Substitutions in a nanobody designed against an HPt domain-containing protein

Target, an HPt domain-containing protein from Desulfobulbales: MSARQLSDRIRLFLCEQFQLTPDQVAEMMPNFIATLSVHMENLERSLAADDPLVIGKAGHTIKGALLNLGLTDYAELAYAIEKMGKGGDRSADYKALVANLRRLITPLIG

Starting nanobody, numbered sequentially rather than by an antibody scheme: QVQLVESGGGLVQAGGSLRLSCAASGSISIIKKMGWYRQAPGKERELVAAIFLALDVLYYADSVKGRFTISRDNAKNTVYLQMNSLKPEDTAVYYCAADPGFRGSAYWGQGTQVTVSS

Predicted complex (target, then binder):
């Protein structure tokens, strides 16, 4: 999905669900993108801890951000990371899951 | 069910300050945005300031930027609106709102009057 398509999904969701005007959303969009980028970086950094619980908590944080923007399909990917991590699953390929989420949201956050 | 308890409104001279508080209780985990709206006589209700809780992103209306600050205390489930350099045009009923976002209706406080005399 392109950066424009992702941005348009977020704008529509925020306008409809939070009763924001397009101008209000446009003003906030750079901050939404910046915060989502920080959460993605934190999730990637969590892989170094070699601890599923740490990874799962970072997954929870980015899931909340994605839901707040109405990106529910991407939030489901983050939820999978959260669930496996908090469940202590040491067999999951967290590097691949995190890399897939990064790839999918990169058009939005860079 | 979410309940909102507002406080801090009143009468103040132009240039003065007020701090509004909004304490949330109940099913607060469903709330995605909290904010302050205001409605002056004869005008539509407008968003003054908001915070997107999971993103920690703030919004301010142009008319209040640099003068008003929204903040929160997560331990108390409370949001604040610090209003500095108040002007007569800030006179309105101020409403706290808590918004679940995804197709949910916002929860509203009963409103608190802010009156700024010249």
């Amino acid at each position: 999905m392109s950066a424009r398509q992702l941005s348009d999904r977020i704008r529509l969701f925020l306008c409809e669900q939070f009763q924001l005007t397009p101008d209000q959303v446009a003003e906030m969009m750079p901050n939404f993108i910046a915060t989502l980028s920080v959460h993605m970086e934190n999730l990637e950094r969590s892989l170094a801890a070699d601890d599923p619980l740490v990874i799962g908590k970072a997954g929870h944080t980015i899931k909340g951000a994605l839901l707040n923007l109405g990106l529910t399909d991407y939030a489901e990917l983050a939820y999978a990371i959260e669930k496996m991590g908090k469940g202590g699953d040491r067999s999951a390929d967290y590097k691949a899951l995190v890399a897939n989420l990064r790839r999918l949201i990169t058009p939005l956050i860079g | 069910q979410v309940q909102l308890v507002e406080s801090g409104g009143g009468l103040v001279q132009a240039g003065g300050s007020l701090r509004l508080s909004c304490a949330a209780s109940g099913s607060i985990s469903i709330i995605k945005k909290m904010g302050w709206y205001r409605q002056a006589p004869g005008k539509e209700r407008e968003l003054v300031a908001a915070i997107f809780l999971a993103l920690d992103v703030l919004y301010y209306a142009d008319s209040v930027k640099g003068r008003f600050t929204i903040s929160r205390d997560n331990a108390k489930n409370t949001v604040y609106l610090q209003m500095n350099s108040l002007k007569p045009e800030d006179t309105a009923v101020y409403y706290c709102a808590a918004d679940p976002g995804f197709r949910g209706s916002a929860y509203w406080g009963q409103g608190t009057q802010v009156t700024v005399s010249s």

All structures and effects on binding were computed with a model, and none was measured.

Following Y59T in CDR2, the binder was predicted to bind the target far less tightly than the starting design, which served as the first reference. Y59 had hydrogen-bonded to target Q24 and lain against Q24, E27 and M28. The candidate could not be placed reliably on the target, so its contacts were unknown, but threonine was probably too short to cover that patch.

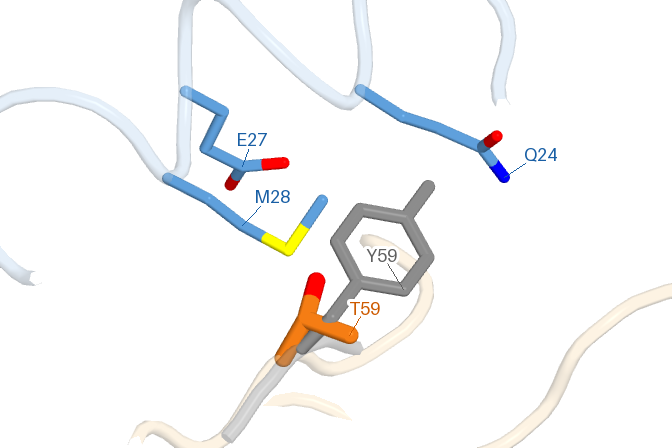
Y59T beside target Q24, E27 and M28, with the old side chain in gray, the new one in orange and target residues in blue. Only one of the repeated predictions is pictured each time, with dashes for its possible hydrogen bonds; only those that persist from model to model count as bonds in the text.

The V57W variant, also in CDR2, was a much weaker predicted binder than the reference. V57 had rested against target N31 and F32, and with tryptophan there the model found no dependable binding arrangement. A large indole may not have fitted a space that suited valine.

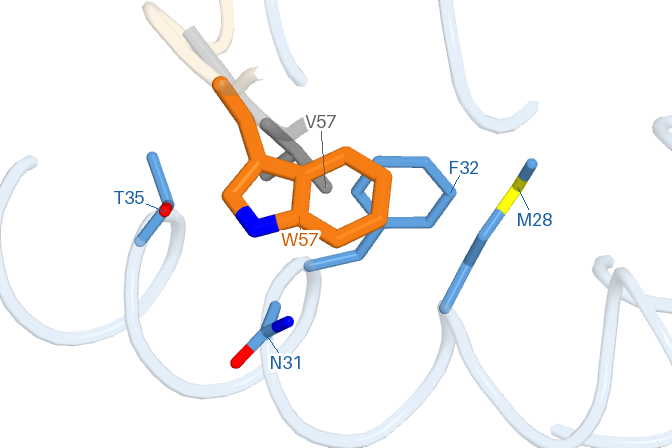
V57W with target M28, N31, F32 and T35.

As long as D99F was included in CDR3, the binder was expected to outbind the reference by a wide margin. D99 had held a carboxylate against the nonpolar ring of target F18. Phenylalanine kept that contact and extended it to target Q19, while the backbones of binder F102 and G104 gained hydrogen bonds to target Q17. An aromatic neighbor probably suited F18 better than a charge did and helped the loop settle. This candidate became the reference.

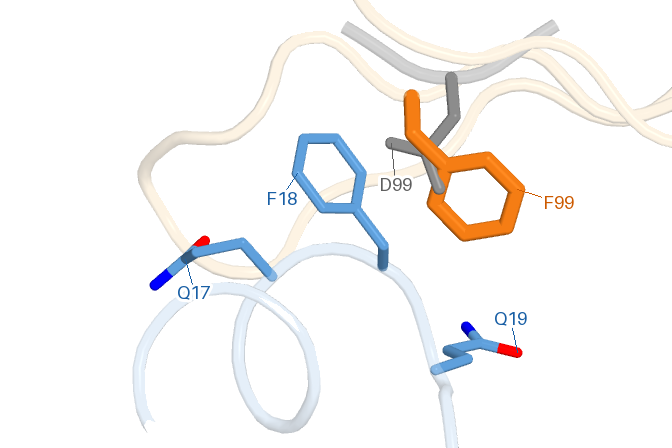
D99F with target Q17, F18 and Q19.

Following K32P in CDR1, predicted binding was weaker. Binder K32 had touched target F18, L67 and N68, and proline no longer reached L67. Binder F102 picked up target F13, G70 and T72, but CDR2 gave ground: F52 lost target L14, A54 lost N68 and L55 lost T35. The rigid proline may have shifted how the loops met the surface, and it was not kept.

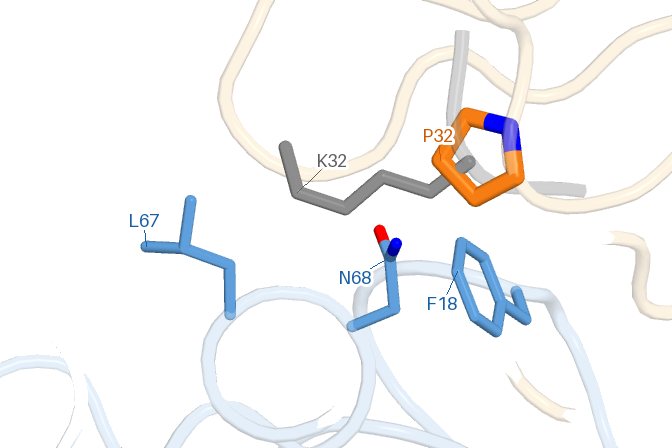
K32P with target F18, L67 and N68.

The F52Y variant was computed to be a far weaker binder than the reference. F52, in CDR2, had sat in a hydrophobic cluster formed by target L14, F18, L20, M28 and F32. The candidate gave no trustworthy complex. Tyrosine adds only a hydroxyl, which suggested that this site had neither room nor a partner for a polar group at the ring's tip.

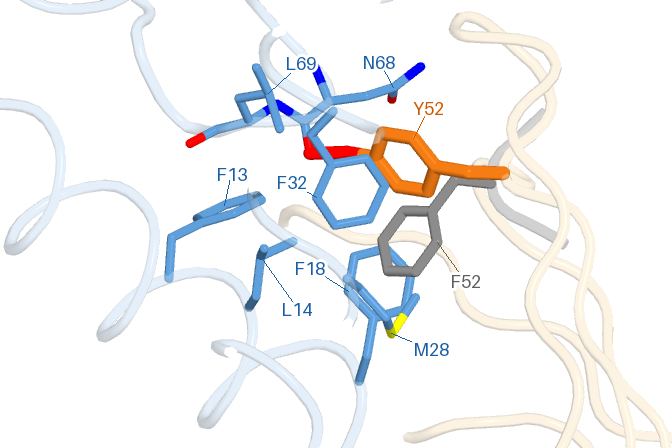
F52Y with target residues including L14, F18, M28 and F32.

With K33M included in CDR1, the binder was predicted to outbind the reference. K33 had lain against target F18 and hydrogen-bonded to its backbone. Methionine gave up the bond but kept the packing, and the backbone of binder A54 gained a hydrogen bond to target N68. As at position 99, removing a charge beside F18 seemed to help. The reference now carried D99F and K33M.

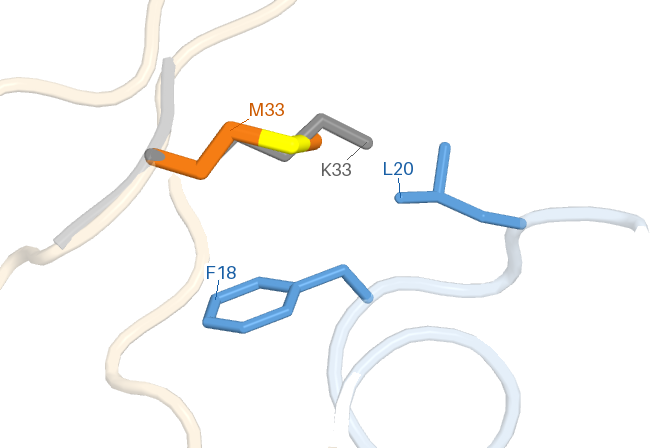
K33M with target F18 and L20.

Following F102Y and R103G together in CDR3, the binder was expected to bind more tightly. Both positions kept their backbone hydrogen bonds to target Q17. Y102 also lay against target F13, L67 and T72 and hydrogen-bonded to the L67 backbone, although binder K32 lost its contact with L67 and binder G104 its bond to Q17. The tyrosine contacts offered a plausible explanation, but glycine might also have eased the loop's shape, so the gain belonged to the pair. Both were carried into the reference.

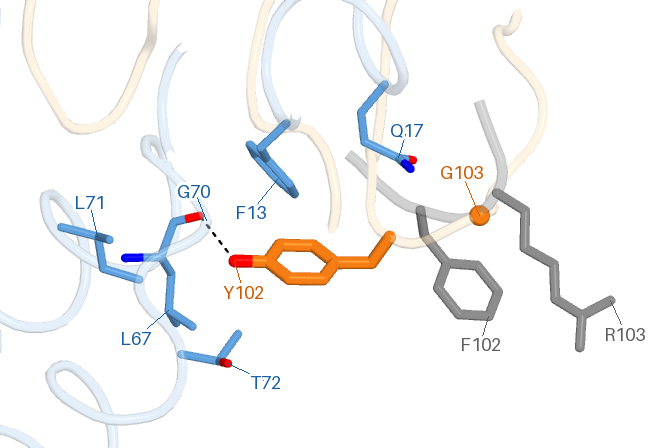
F102Y and R103G with target residues including F13, Q17, L67 and T72.

The variant combining Y59M and G103T was a much weaker predicted binder. M59 kept target Q24 and M28 but traded E27 for L20, and T103 retained the backbone bond to target Q17. Binder F52 came away from target L14 and M28, and binder V57 from M28. New backbone hydrogen bonds, from binder L55 to target N68 and from binder G104 to target Q17 and Q19, apparently did not compensate. This candidate alone could not divide the cost between the substitutions.

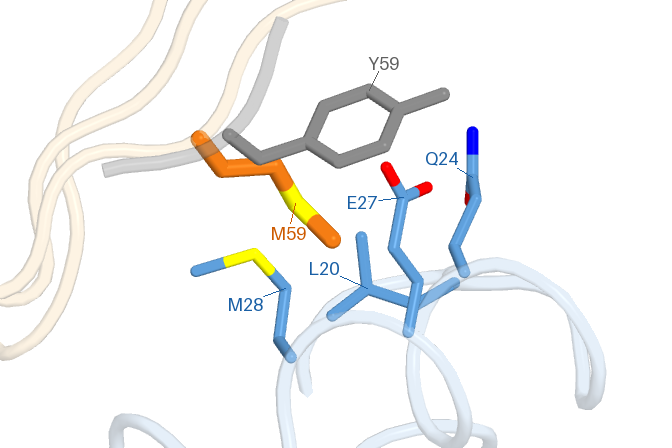
Y59M with target L20, Q24, E27 and M28.

As long as A54D was included in CDR2, predicted binding tracked the reference closely. Like alanine, aspartate touched target G64 and N68 and kept the backbone hydrogen bond to N68, while binder Y59 regained a bond to target Q24. The carboxylate found no polar partner of its own and seemed merely tolerated. The reference kept A54.

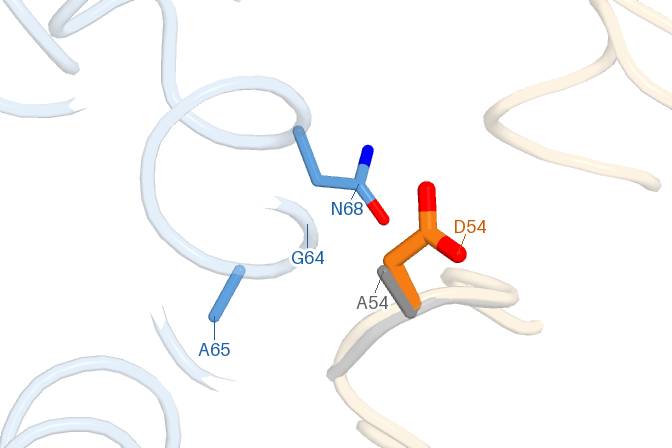
A54D with target G64, A65 and N68.

Following Y59R, the binder was predicted to bind far less tightly. Arginine still touched target Q24 and M28 and replaced the tyrosine's packing on E27 with a salt bridge, and the backbone of binder L55 gained a hydrogen bond to target T35. Complementary charge was evidently a poor exchange for a flat ring, perhaps because binder K65 already paired with E27.

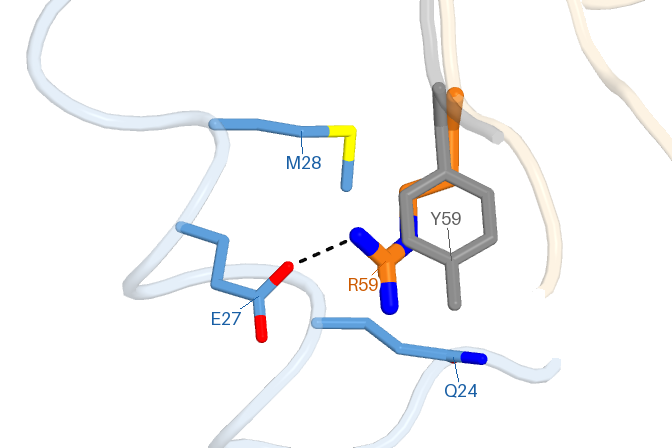
Y59R with target Q24, E27 and M28.

The Y59F variant was about the same as the reference in computed binding. Phenylalanine covered target Q24, E27 and M28 just as tyrosine had. This implied that the ring did the work at position 59 and the hydroxyl was dispensable. With nothing gained, Y59 stayed.

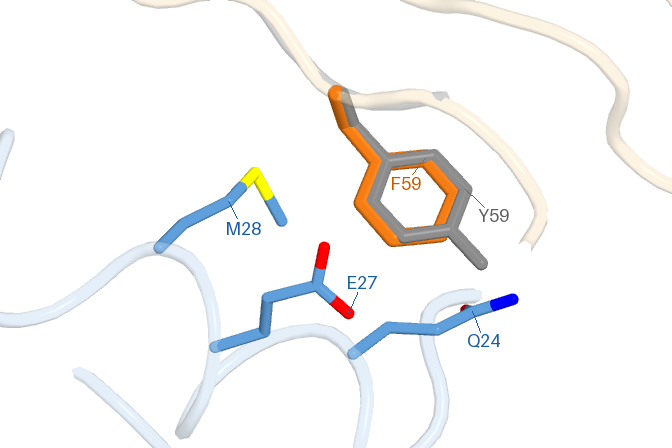
Y59F with target Q24, E27 and M28.

With Y59N included, the binder was expected to underperform the reference. Asparagine hydrogen-bonded to target E27 and touched M28, but no longer packed against Q24 or E27. The backbone of binder L55 gained a bond to target N68. Again, polar contacts did not appear to replace the aromatic surface, although the contacts did not explain why asparagine cost less than arginine.

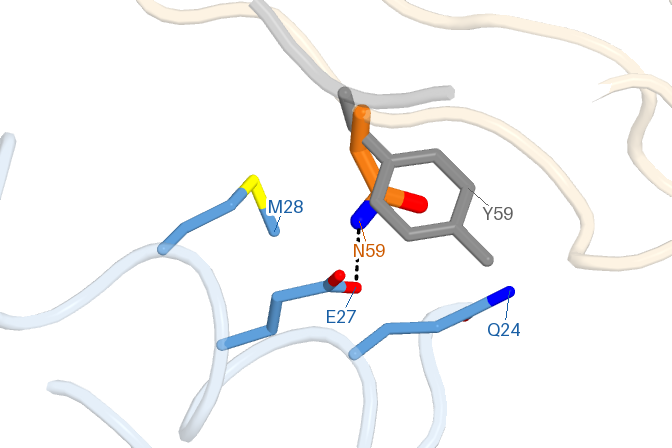
Y59N with target Q24, E27 and M28.

Following F99I and Y102D, predicted binding fell sharply. I99 kept target F18 but lost Q19. D102 only grazed target Q17, giving up the tyrosine's packing against F13, L67 and T72 and its hydrogen bonds to Q17 and L67. Binder Y59 regained its bond to target Q24. More contact disappeared at position 102, but both CDR3 rings had been removed at once and neither change could be blamed alone.

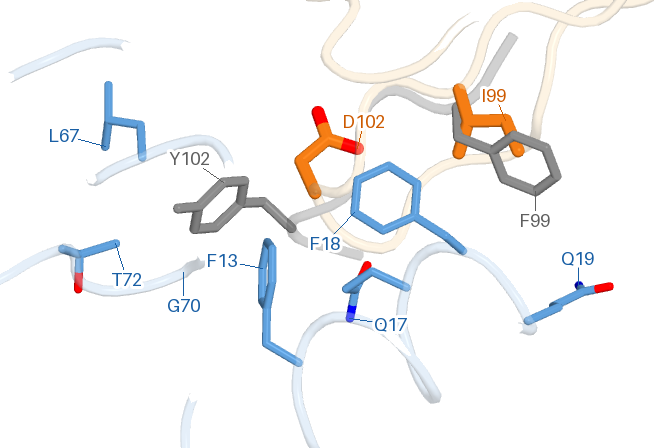
F99I and Y102D with target residues including F13, Q17, F18, Q19, L67 and T72.

The L58Y variant, in CDR2, was essentially no different from the reference in predicted binding. Leucine and tyrosine each made only marginal contact with target M28. Despite lying between binder V57 and Y59, this side chain seemed to take little part in the interface, and L58 was retained.

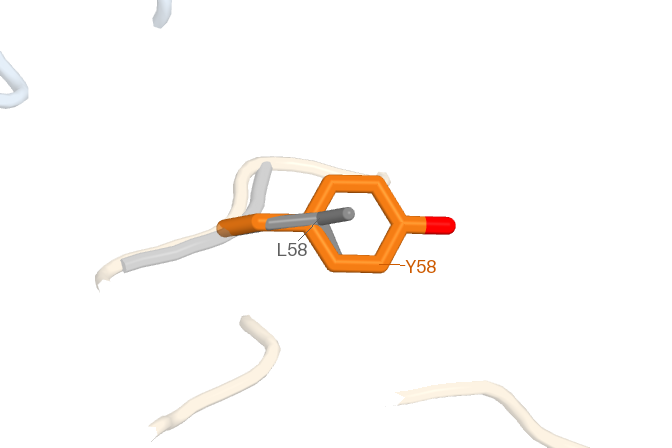
L58Y, with no target residue close enough to be drawn.

When F52Y and F99T were both included, the binder was expected to underperform the reference by a wide margin. F52 had contacted the target's hydrophobic cluster and N68, and F99 had covered target F18 and Q19. No reliable placement emerged. F52Y alone had done the same in an earlier reference, so this candidate said little about threonine at 99.

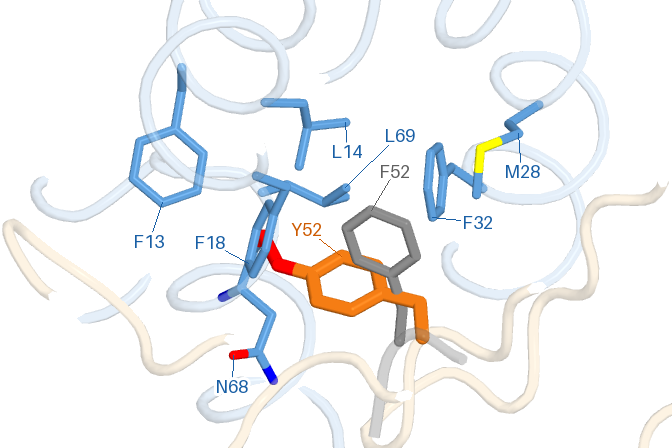
F52Y with target residues including L14, F18, M28, F32 and N68.

Following Y59M by itself, the binder was predicted to bind less tightly. Methionine again exchanged target E27 for L20, binder F52 again lost target L14 and M28, and binder V57 lost M28, while the L55 backbone bonded to target N68. Those shifts therefore did not require G103T, and suggested that the ring at 59 helped keep its neighbors seated. The drop was smaller than for the pair, so G103T had probably added a cost, perhaps by restricting the loop's backbone.

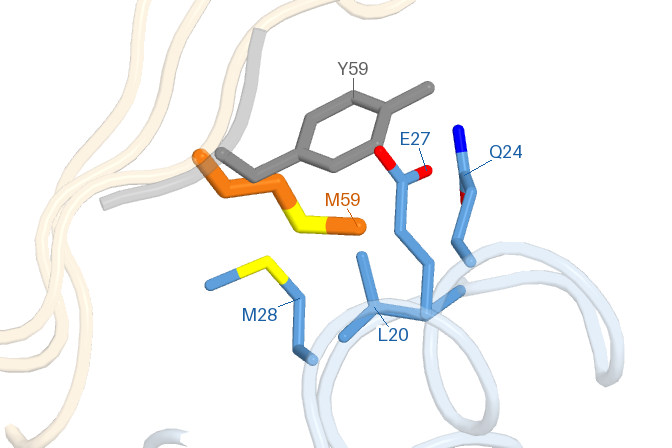
Y59M with target L20, Q24, E27 and M28.

The F52S variant was a far weaker binder in the model. Serine hydrogen-bonded to target N68 but abandoned all the packing against L14, F18, L20, M28 and F32. Binder A54 also lost its backbone bond to target N68, V57 lost target M28, and Y59 lost target E27. Emptying the hydrophobic site appeared to loosen much of CDR2.

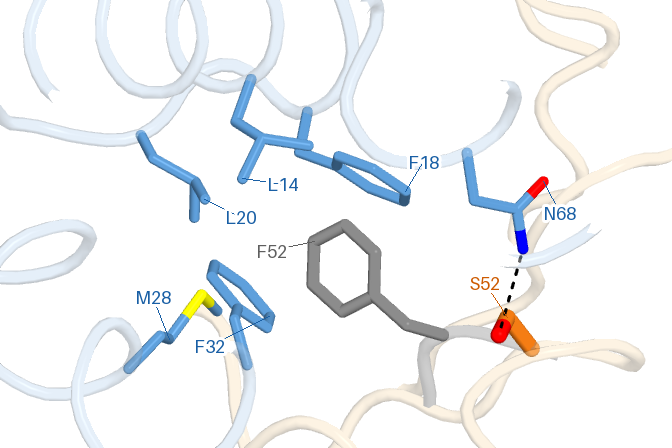
F52S with target L14, F18, L20, M28, F32 and N68.

As long as Y102V was included, predicted binding fell short of the reference. Valine reached only target F13, losing the packing against L67 and T72 and the hydrogen bonds to Q17 and the L67 backbone. Binder L55 gained a backbone bond to target N68. This single substitution supported a role for Y102 itself, which was probably long enough to span a patch that valine could not.

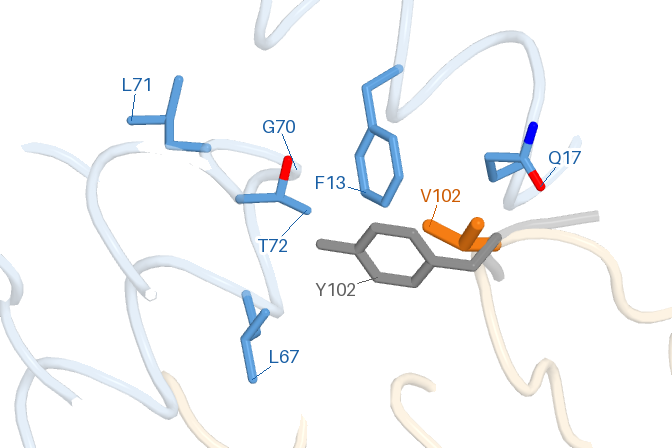
Y102V with target residues including F13, Q17, L67 and T72.

Following F52W, the binder was expected to bind far less tightly. Tryptophan still met target F18, L20, M28 and F32 but lost L14 and N68. Binder K32 and A54 lost their backbone bonds to target N68, and A54 its packing there, although binder Y59 regained its bond to target Q24. The larger ring may have held the nearby loops away from N68. Together with tyrosine and serine, it pointed to a site closely matched to phenylalanine.

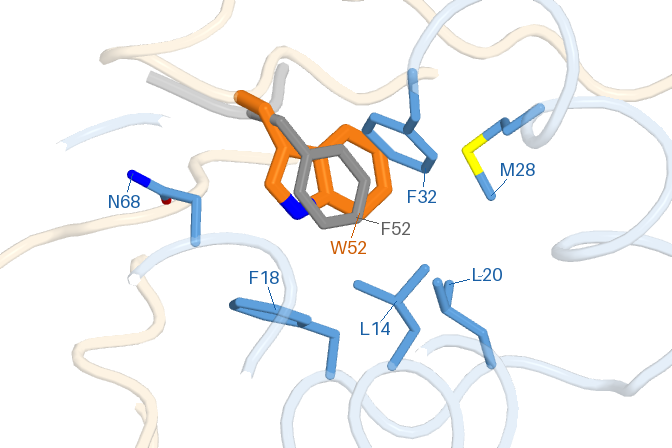
F52W with target L14, F18, L20, M28, F32 and N68.

The best design overall carried K33M, D99F, F102Y and R103G. It was predicted to bind far better than the starting nanobody, with a confidently modelled interface.

Final sequence: QVQLVESGGGLVQAGGSLRLSCAASGSISIIKMMGWYRQAPGKERELVAAIFLALDVLYYADSVKGRFTISRDNAKNTVYLQMNSLKPEDTAVYYCAAFPGYGGSAYWGQGTQVTVSS

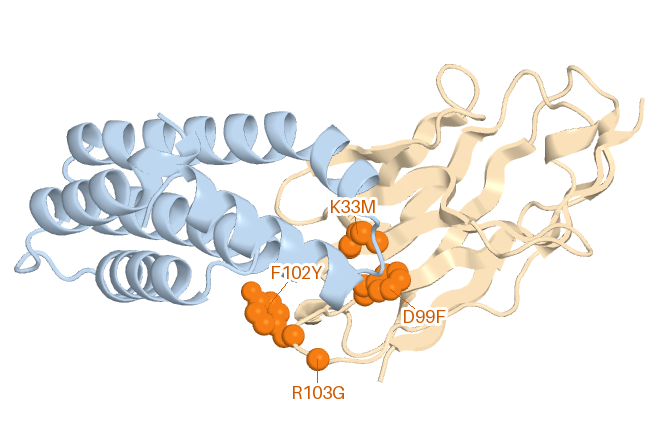
The whole final complex, with the target in pale blue, the binder in pale orange and the side chains that differ from the start as orange spheres.

Against this target, the predictions favored a largely nonpolar, aromatic binding surface. They called for phenylalanine at binder position 52, among target L14, F18, L20, M28 and F32, and tyrosine or phenylalanine at 59, across target Q24, E27 and M28. Beside target F18 they preferred uncharged, hydrophobic side chains, namely M33 and F99. In CDR3 they favored Y102, spanning target F13, L67 and T72, together with G103, both bonding through the backbone to target Q17. Binder L55 packed against target F32, T35, A65, N68 and L69 and binder K65 paired with target E27, though neither was varied.

The predictions disfavored a smaller, larger or hydroxylated side chain at 52, every nonaromatic replacement tried at 59, tryptophan for the compact V57, proline at 32, valine at 102 and probably threonine at 103. Aspartate at 54 and tyrosine at 58 were tolerated without benefit. At 52 and 59, a new hydrogen bond or salt bridge never made up for the loss of a well-fitted ring.